# Fitting a minibinder to a plasmid stabilization protein

A tyrosine, with its broad ring and polar tip, marks a helical patch on the plasmid stabilization protein from Flavobacteriaceae. Hydrophobic side chains lie alongside it, bordered by polar and charged ones.

Target sequence: MVREIIWTNNAEADLNFCFSEFLEHCESLDVTKRIFIEIYNSVSILATNAEIYKLDLLKKNNKGNIRFFEKHSYRISYLIDTKFVYILRIRPSRKEPLEF

Starting minibinder, 93 residues: NRKLSGKKQKAMDKTAKKASKLIVKLSKQGLKTGKHSPLIFLAFRALFAGQNQDEKAARKILKEVEATPVEKADKGDKKLLEKLARAFIAIVQ

Predicted starting complex, target first:
Amino acid sequence: MVREIIWTNNAEADLNFCFSEFLEHCESLDVTKRIFIEIYNSVSILATNAEIYKLDLLKKNNKGNIRFFEKHSYRISYLIDTKFVYILRIRPSRKEPLEF
Amino acid sequence: NRKLSGKKQKAMDKTAKKASKLIVKLSKQGLKTGKHSPLIFLAFRALFAGQNQDEKAARKILKEVEATPVEKADKGDKKLLEKLARAFIAIVQ
Repeated sequence: MVREIIWTNNAEADLNFCFSEFLEHCESLDVTKRIFIEIYNSVSILATNAEIYKLDLLKKNNKGNIRFFEKHSYRISYLIDTKFVYILRIRPSRKEPLEF
Repeated sequence: NRKLSGKKQKAMDKTAKKASKLIVKLSKQGLKTGKHSPLIFLAFRALFAGQNQDEKAARKILKEVEATPVEKADKGDKKLLEKLARAFIAIVQ
């Protein structure tokens, strides 16, 4: 079964924010671009393999539909639906940007 | 990805550089103001589609850019992104 990947407004805003903060600290557009292209691409496997990653146990009433993985020290959480996978949030695996 | 002609490779590099500069500009503005433009994510996707020579994705992104409302201050950047997306399409088709 193949699901359509849907980027939620929150996930898009998170990606933009994380990109901007990483660029400010890294000061290399080439490095930042490569990292965030790889993060963006990392969700594509969820279209065919959505159940390969860990449950997000920090979510209340998680019925096995909310999962996460990490790429480049960012946590990407997503929701599995019948025909869709919704990308929910992207944040540093550590919540403090300064530990970056 | 397919090998582009010399002219198309130069056009790809130039278009990608402009898209990257737009991303940086909007990213820095978002950090200063606390409001991140919706054009950042669209520009990032357009750049990725162009570099992967994905014509279908580039056309979809152009339509999404055209349909995306932006703040008055960002209308010039929206027009620029539309032109960059069209350039990516022309290069890869």

All structures and binding outcomes here are computed, with no affinity measurements behind them. The binder meets the target through helix 1, helix 2 and the loop between them, with helix 2 facing that tyrosine, target Tyr40. Each variant is built from and compared with the baseline, the best design so far.

## Ser37Leu and Phe41Glu

Binder loop residue Ser37 grazes target Asn16. On helix 2, Phe41 rests against target Trp7, Glu12, Leu15 and Tyr40, with a backbone hydrogen bond to Asn16. Does the binder bind better with Ser37Leu and Phe41Glu?

Prediction: No, far worse. No reliable pose emerges. Placing a charge among hydrophobic groups may be costly, although neither substitution is tested alone.

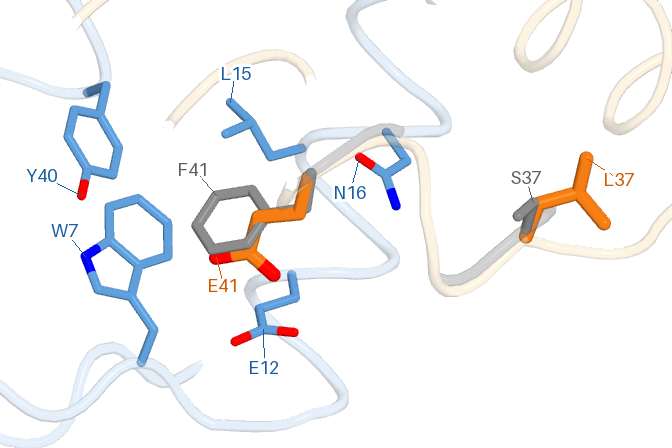
Phe41Glu and Ser37Leu, laid onto the earlier pose, with old side chains gray, new ones orange, and target Trp7, Glu12, Leu15, Asn16 and Tyr40 blue. The close-ups each come from a single predicted structure, whose polar contacts are dashed; the discussion ignores those that don't recur across predictions.

## Phe44Tyr

Phe44, on binder helix 2, sits among target Leu15, Phe19, Phe36, Ile37 and Tyr40. What does Phe44Tyr do to the strength of the complex?

Prediction: It weakens it. The binder's placement becomes uncertain. This hydrophobic patch probably offers the added hydroxyl little room and no good partner.

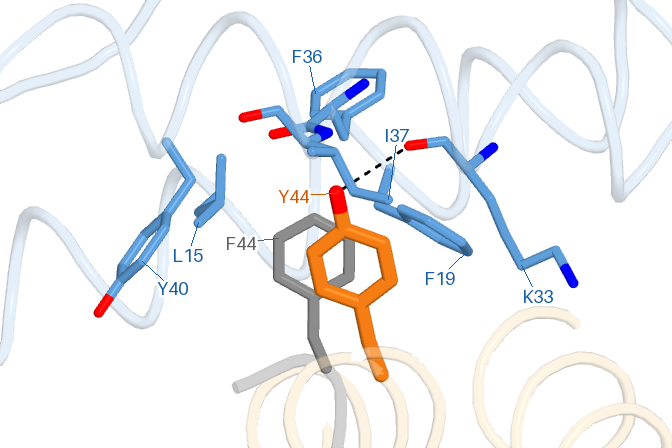
Phe44Tyr among target Leu15, Phe19, Phe36, Ile37 and Tyr40.

## Val24Met

Val24, on binder helix 1, touches target Leu23 and Leu29. Is Val24Met likely to make the binder stickier?

Prediction: No, likely unchanged. Methionine reaches the same leucines, so its extra length seems to add nothing. The baseline keeps valine.

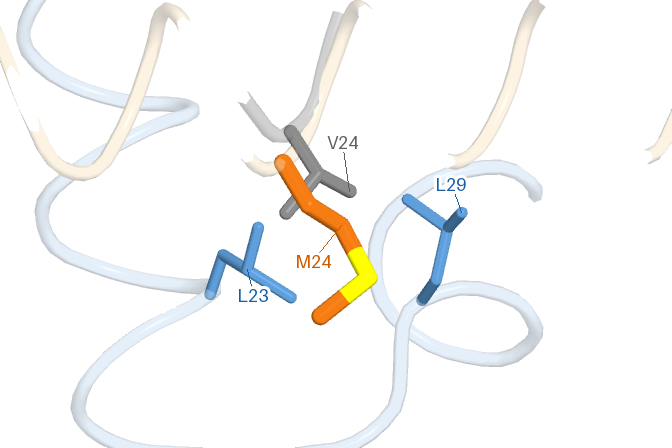
Val24Met beside target Leu23 and Leu29.

## Phe41Ile and Phe48Val

Binder Phe41 covers the area around target Trp7 and Leu15, while Phe48, further along helix 2, meets target Ile37, Tyr40 and Asn41. What is the binding outcome of Phe41Ile with Phe48Val?

Prediction: Impaired binding. There is no dependable pose. Shrinking both rings at once may sacrifice too much packing, but their separate contributions are unknown.

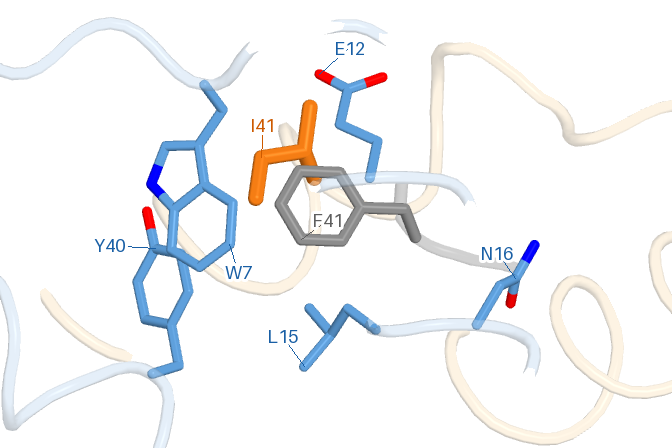
Phe41Ile near target Trp7, Glu12, Leu15, Asn16 and Tyr40.

## Phe48Met

Binder Phe48 lies against target Ile37, Tyr40 and Asn41. How does Phe48Met affect affinity?

Prediction: No discernible effect. Methionine retains only target Ile37, suggesting that the ring's other contacts are dispensable. The baseline stands.

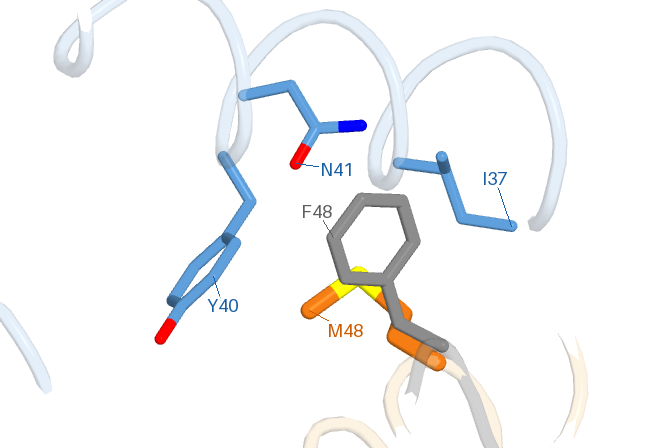
Phe48Met beside target Ile37, Tyr40 and Asn41.

## Leu47Arg

Leu47, on binder helix 2, leans on target Lys33. Does the binder bind better with Leu47Arg?

Prediction: No, far worse. The complex has no trustworthy arrangement. Leucine can rest along a lysine's hydrocarbon stem, whereas arginine probably repels its positive tip.

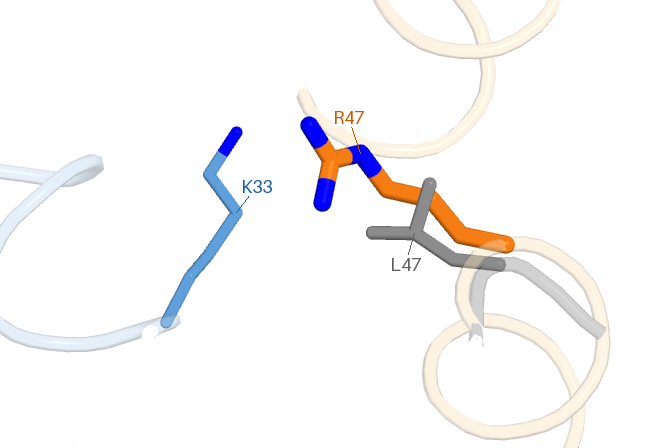
Leu47Arg next to target Lys33.

## Ser27Phe and Phe41Lys

Ser27, on binder helix 1, hydrogen-bonds to target Ser20, and binder Phe41 occupies the patch around target Leu15 and Tyr40. What do Ser27Phe and Phe41Lys do to the strength of the complex?

Prediction: They weaken it greatly. The binder cannot be placed with confidence. Phenylalanine cannot make serine's hydrogen bond, and lysine brings charge to a largely hydrophobic surface; either could be responsible.

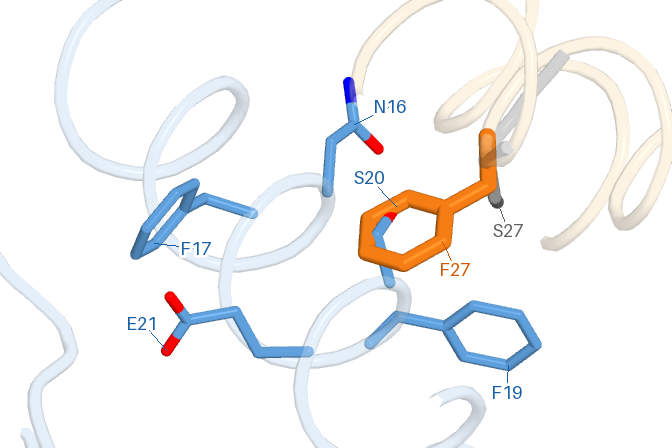
Ser27Phe, laid onto the earlier pose, with target Asn16, Phe17, Phe19, Ser20 and Glu21.

## Phe41Tyr

The ring of binder Phe41 contacts target Trp7, Glu12, Leu15 and Tyr40. Is Phe41Tyr likely to make the binder stickier?

Prediction: No, likely less sticky. No convincing pose results. A hydroxyl at the ring's far end may crowd the target or lose its surrounding water without compensation.

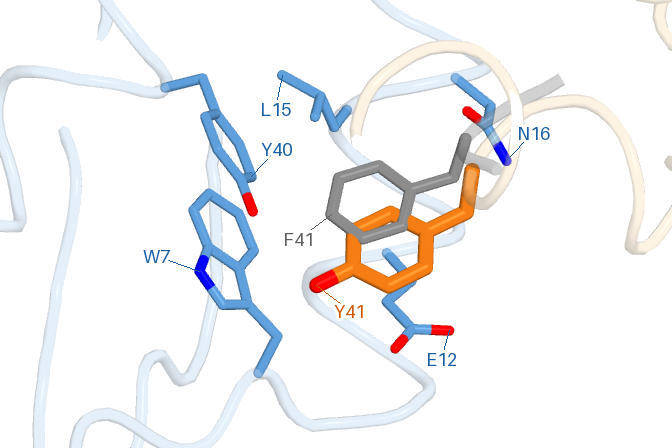
Phe41Tyr with target Trp7, Glu12, Leu15, Asn16 and Tyr40.

## Arg45Met

Arg45, on binder helix 2, lies against target Tyr40. How would you characterise the binding outcome of Arg45Met?

Prediction: Unchanged binding. Methionine touches target Ile37 as well as Tyr40. Helix 2 gains contact with target Phe19 and Lys33 while helix 1 loses target Leu23 and Leu29, perhaps an even trade. The starting design remains the baseline.

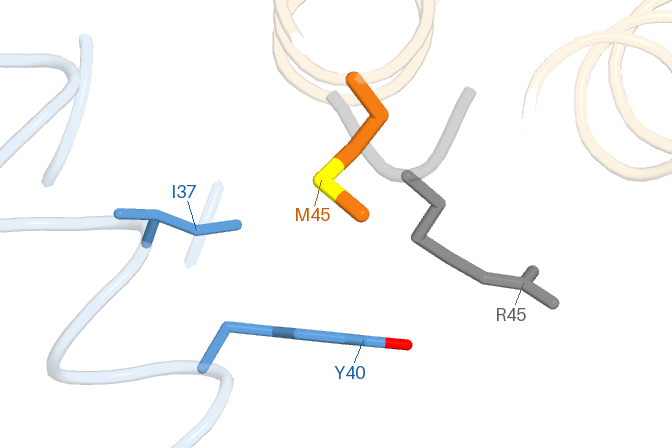
Arg45Met beside target Ile37 and Tyr40.

## His36Phe and Ile40Val

Binder loop residue His36 touches target Phe17, and Ile40 on helix 2 touches target Asn16. What effect do His36Phe and Ile40Val have on affinity?

Prediction: None discernible. The new ring meets target Ala13 and Asn16, valine keeps Asn16, and binder Leu31 exchanges target Glu24 for Phe17. Contacts seem merely redistributed, and neither substitution is kept.

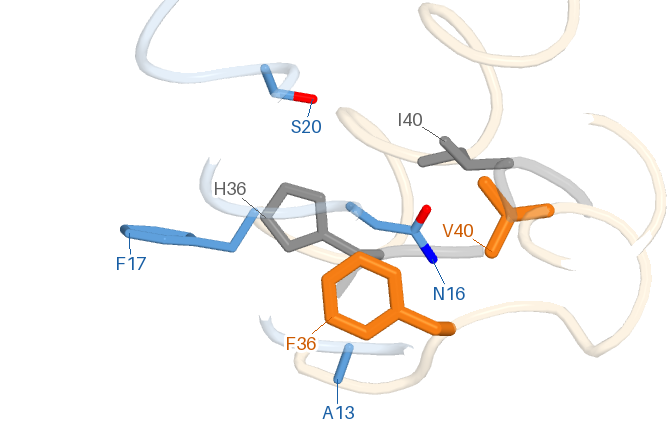
His36Phe and Ile40Val with target Ala13, Asn16, Phe17 and Ser20.

## Phe41Thr

Binder Phe41 spans target Trp7, Glu12, Leu15 and Tyr40 and has a backbone hydrogen bond to Asn16. Does the binder bind better with Phe41Thr?

Prediction: Yes, far better. This becomes the baseline. Threonine keeps target Leu15, Tyr40 and the backbone bond, and adds its own hydrogen bond to Asn16. Binder Arg45 now hydrogen-bonds to target Tyr40, and binder His36 and Ile40 reach target Asn16 and Phe19 respectively, although helix 1 releases target Leu23 and Leu29. A short polar side chain may let helix 2 settle more favorably.

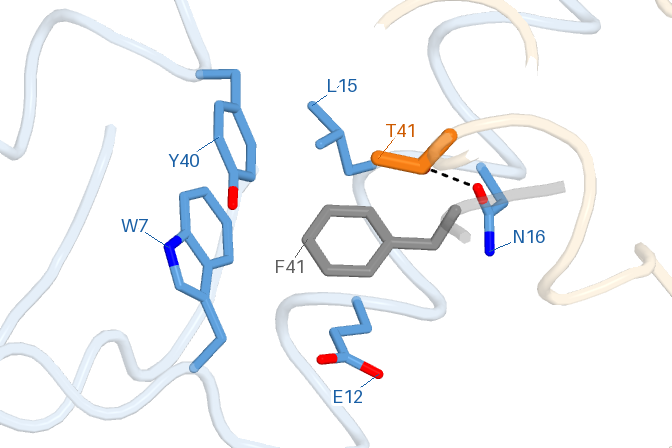
Phe41Thr with target Trp7, Glu12, Leu15, Asn16 and Tyr40.

## Leu31Tyr

Leu31, on binder helix 1, nestles against target Ser20, Glu21 and Glu24. What does Leu31Tyr do to the strength of the complex?

Prediction: It weakens it severely. With no reliable pose to inspect, one plausible explanation is that the rigid ring is too large for this spot.

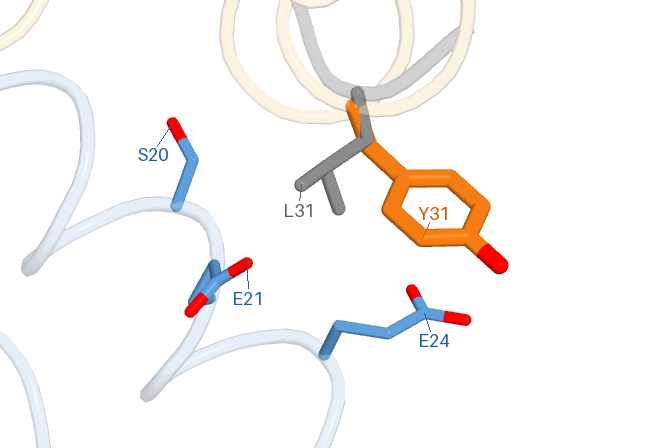
Leu31Tyr, laid onto the earlier pose, beside target Ser20, Glu21 and Glu24.

## Ile40Leu and Thr41Phe

Binder Ile40 touches target Asn16 and Phe19. Its neighbor Thr41 meets target Leu15 and Tyr40 and hydrogen-bonds to Asn16. Are Ile40Leu and Thr41Phe likely to make the binder stickier?

Prediction: Yes, likely stickier. Both enter the baseline. Leucine touches target Asn16, while the restored ring regains target Trp7 and Glu12 but gives up the hydrogen bonds. Binder Ser20 replaces binder Gln51 in bonding to target Lys33, and helix 1 picks up target Phe17 and Leu29.

This design differs from the start only by Ile40Leu, so leucine accounts for the predicted advantage over that design. Its different branching may suit the helix better.

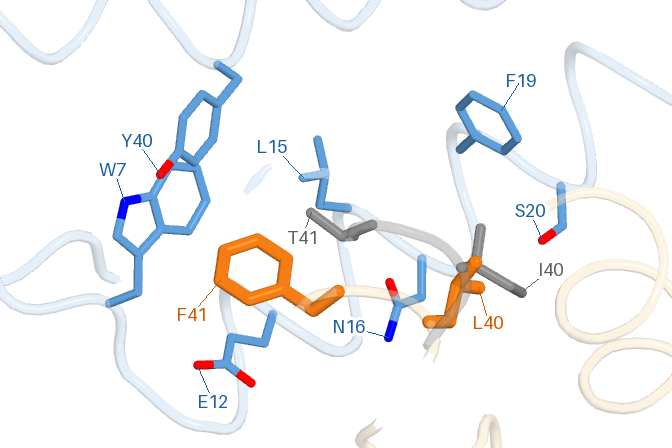
Thr41Phe and Ile40Leu with target Trp7, Glu12, Leu15, Asn16, Phe19 and Tyr40.

## Gly30Met

Gly30, on binder helix 1, only brushes target Phe17. What is the binding outcome of Gly30Met?

Prediction: Greatly impaired binding. Methionine reaches target Asn16 and Phe17, but binder Leu31 and His36 both lose Phe17. His36 also shifts its hydrogen bond from target Ser20 to Asn16. The added side chain appears to displace useful neighbors.

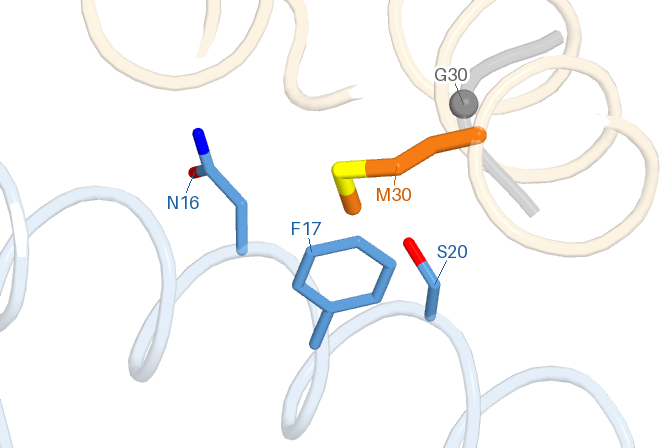
Gly30Met near target Asn16, Phe17 and Ser20.

## His36Pro and Phe48Asp

Binder His36 contacts target Asn16 and Phe17 and hydrogen-bonds to target Ser20, while binder Phe48 covers target Ile37 and Tyr40. How do His36Pro and Phe48Asp affect affinity?

Prediction: Affinity decreases sharply. Proline touches target Ala13, Asn16 and Phe17 without that hydrogen bond, and aspartate keeps only target Ile37. The missing bond, the charge against a hydrophobic residue, or both could explain the drop.

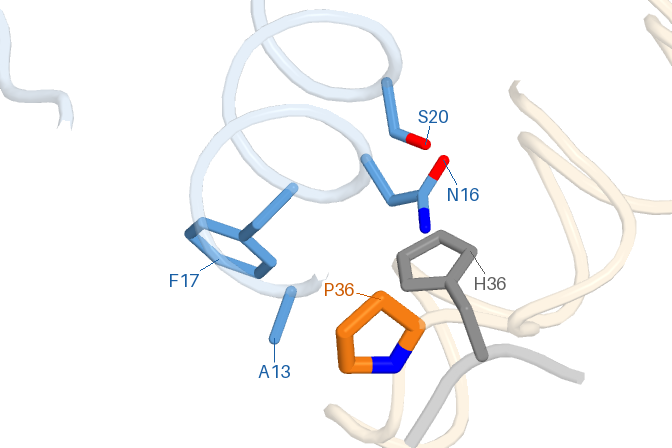
His36Pro with target Ala13, Asn16, Phe17 and Ser20.

## His36Ile

Binder His36 pairs its hydrogen bond to target Ser20 with packing against target Asn16 and Phe17. Does the binder bind better with His36Ile?

Prediction: No, far worse. Isoleucine preserves the packing but not the bond. Binder Leu31 also loses target Phe17, and binder Ser20 its bond to target Lys33. Histidine's polarity may matter, and so may its flat shape, since phenylalanine is tolerated alongside Ile40Val in the starting design.

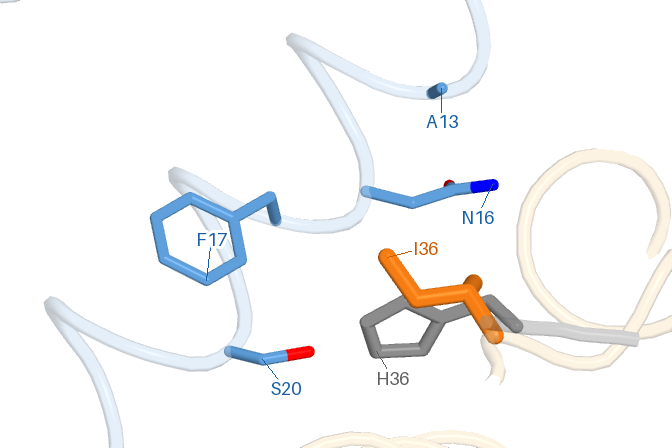
His36Ile with target Ala13, Asn16, Phe17 and Ser20.

## Phe44Val

In this baseline, binder Phe44 presses against target Phe19, Phe36 and Tyr40. What does Phe44Val do to the strength of the complex?

Prediction: It strengthens it, and valine is carried forward. Val44 meets target Phe19, Lys33 and Ile37. Binder Ile23, His36 and Leu40 gain packing against target Leu29, Ser20 and Phe19 respectively, while some contacts disappear, including that of binder Phe41 with target Trp7. A compact hydrophobic residue may let the surfaces fit more closely, consistent with the poorer result for bulky tyrosine.

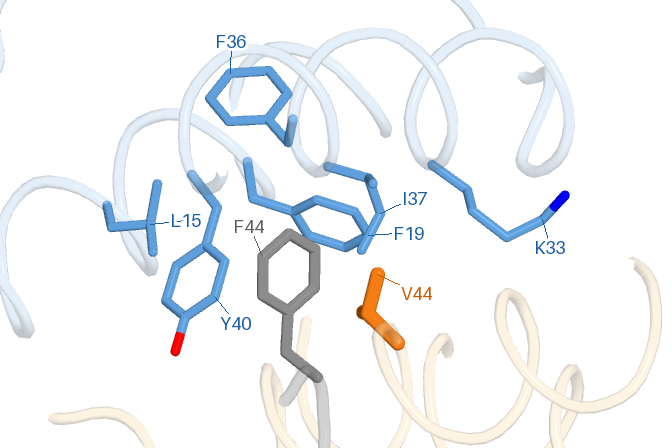
Phe44Val among target Leu15, Phe19, Lys33, Phe36, Ile37 and Tyr40.

## Leu31Arg

Binder Leu31 now rests against target Phe17, Ser20 and Glu24. Is Leu31Arg likely to make the binder stickier?

Prediction: No, likely much less sticky. Arginine only skims target Ser20 and Glu24 and forms no salt bridge. The nearby negative charge apparently cannot make up for the lost packing.

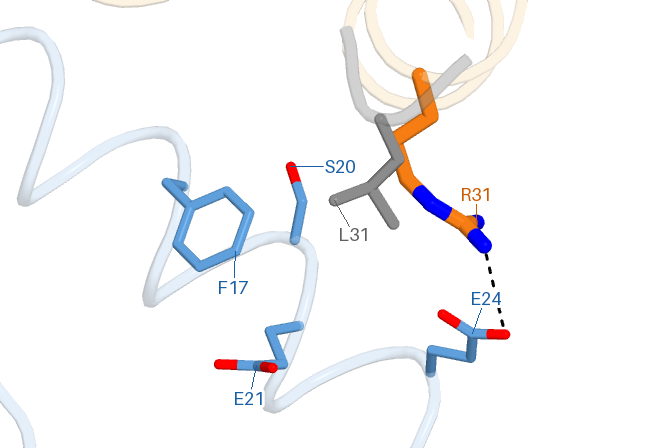
Leu31Arg near target Phe17, Ser20, Glu21 and Glu24.

## Gly34Lys and Gln51Glu

Binder loop residue Gly34 scarcely reaches target Phe17, and Gln51 on helix 2 hydrogen-bonds to target Lys33. How would you characterise the binding outcome of Gly34Lys with Gln51Glu?

Prediction: Unchanged binding. The new lysine stays at the fringe of target Phe17. Glutamate forms a salt bridge with target Lys33 but lies near target Asp30, so attraction and repulsion may cancel. Neither substitution is kept.

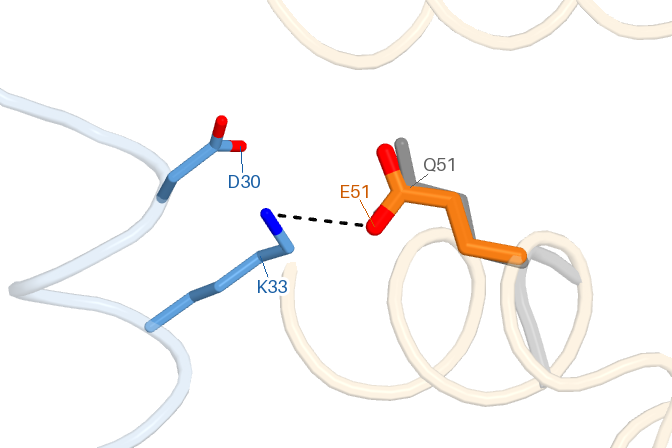
Gln51Glu beside target Asp30 and Lys33.

## The resulting design

The best design overall carries Ile40Leu and Phe44Val, with position 41 back at phenylalanine. It has a confidently modelled interface and is predicted to bind far better than the start.

Final sequence: NRKLSGKKQKAMDKTAKKASKLIVKLSKQGLKTGKHSPLLFLAVRALFAGQNQDEKAARKILKEVEATPVEKADKGDKKLLEKLARAFIAIVQ

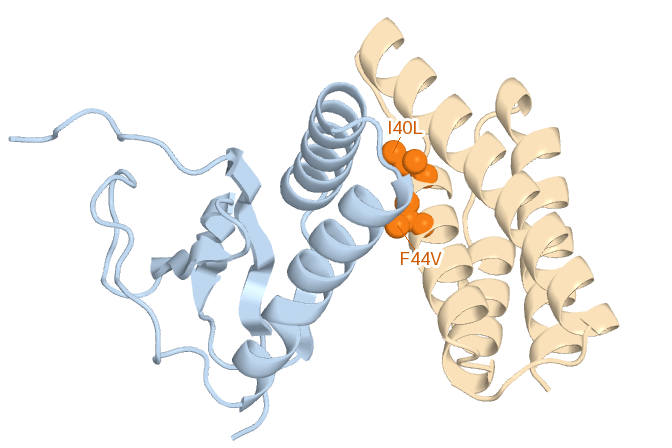
The whole final complex, target pale blue and binder pale orange, with the Ile40Leu and Phe44Val side chains as orange spheres.

## What this target wants from a binder

The predictions favor a hydrophobic face on binder helix 2, laid across target Leu15, Phe19, Phe36, Ile37 and Tyr40. Fit seems to count for more than bulk, with leucine preferred at binder position 40 and compact valine at 44. Position 41 accepts either phenylalanine for packing or threonine for hydrogen bonding to target Asn16. Phenylalanine or methionine serves at 48, and Leu47 suits target Lys33.

Around target Phe17 and Ser20, the favored binder keeps Gly30 to leave room, Leu31 to pack, and Ser27 and His36 to hydrogen-bond.

The predictions argue against tyrosine at binder positions 31, 41 and 44, arginine at 31 and 47, methionine at 30 and isoleucine at 36. Charge at 41 or 48 also looks unfavorable, though that evidence comes only from paired substitutions.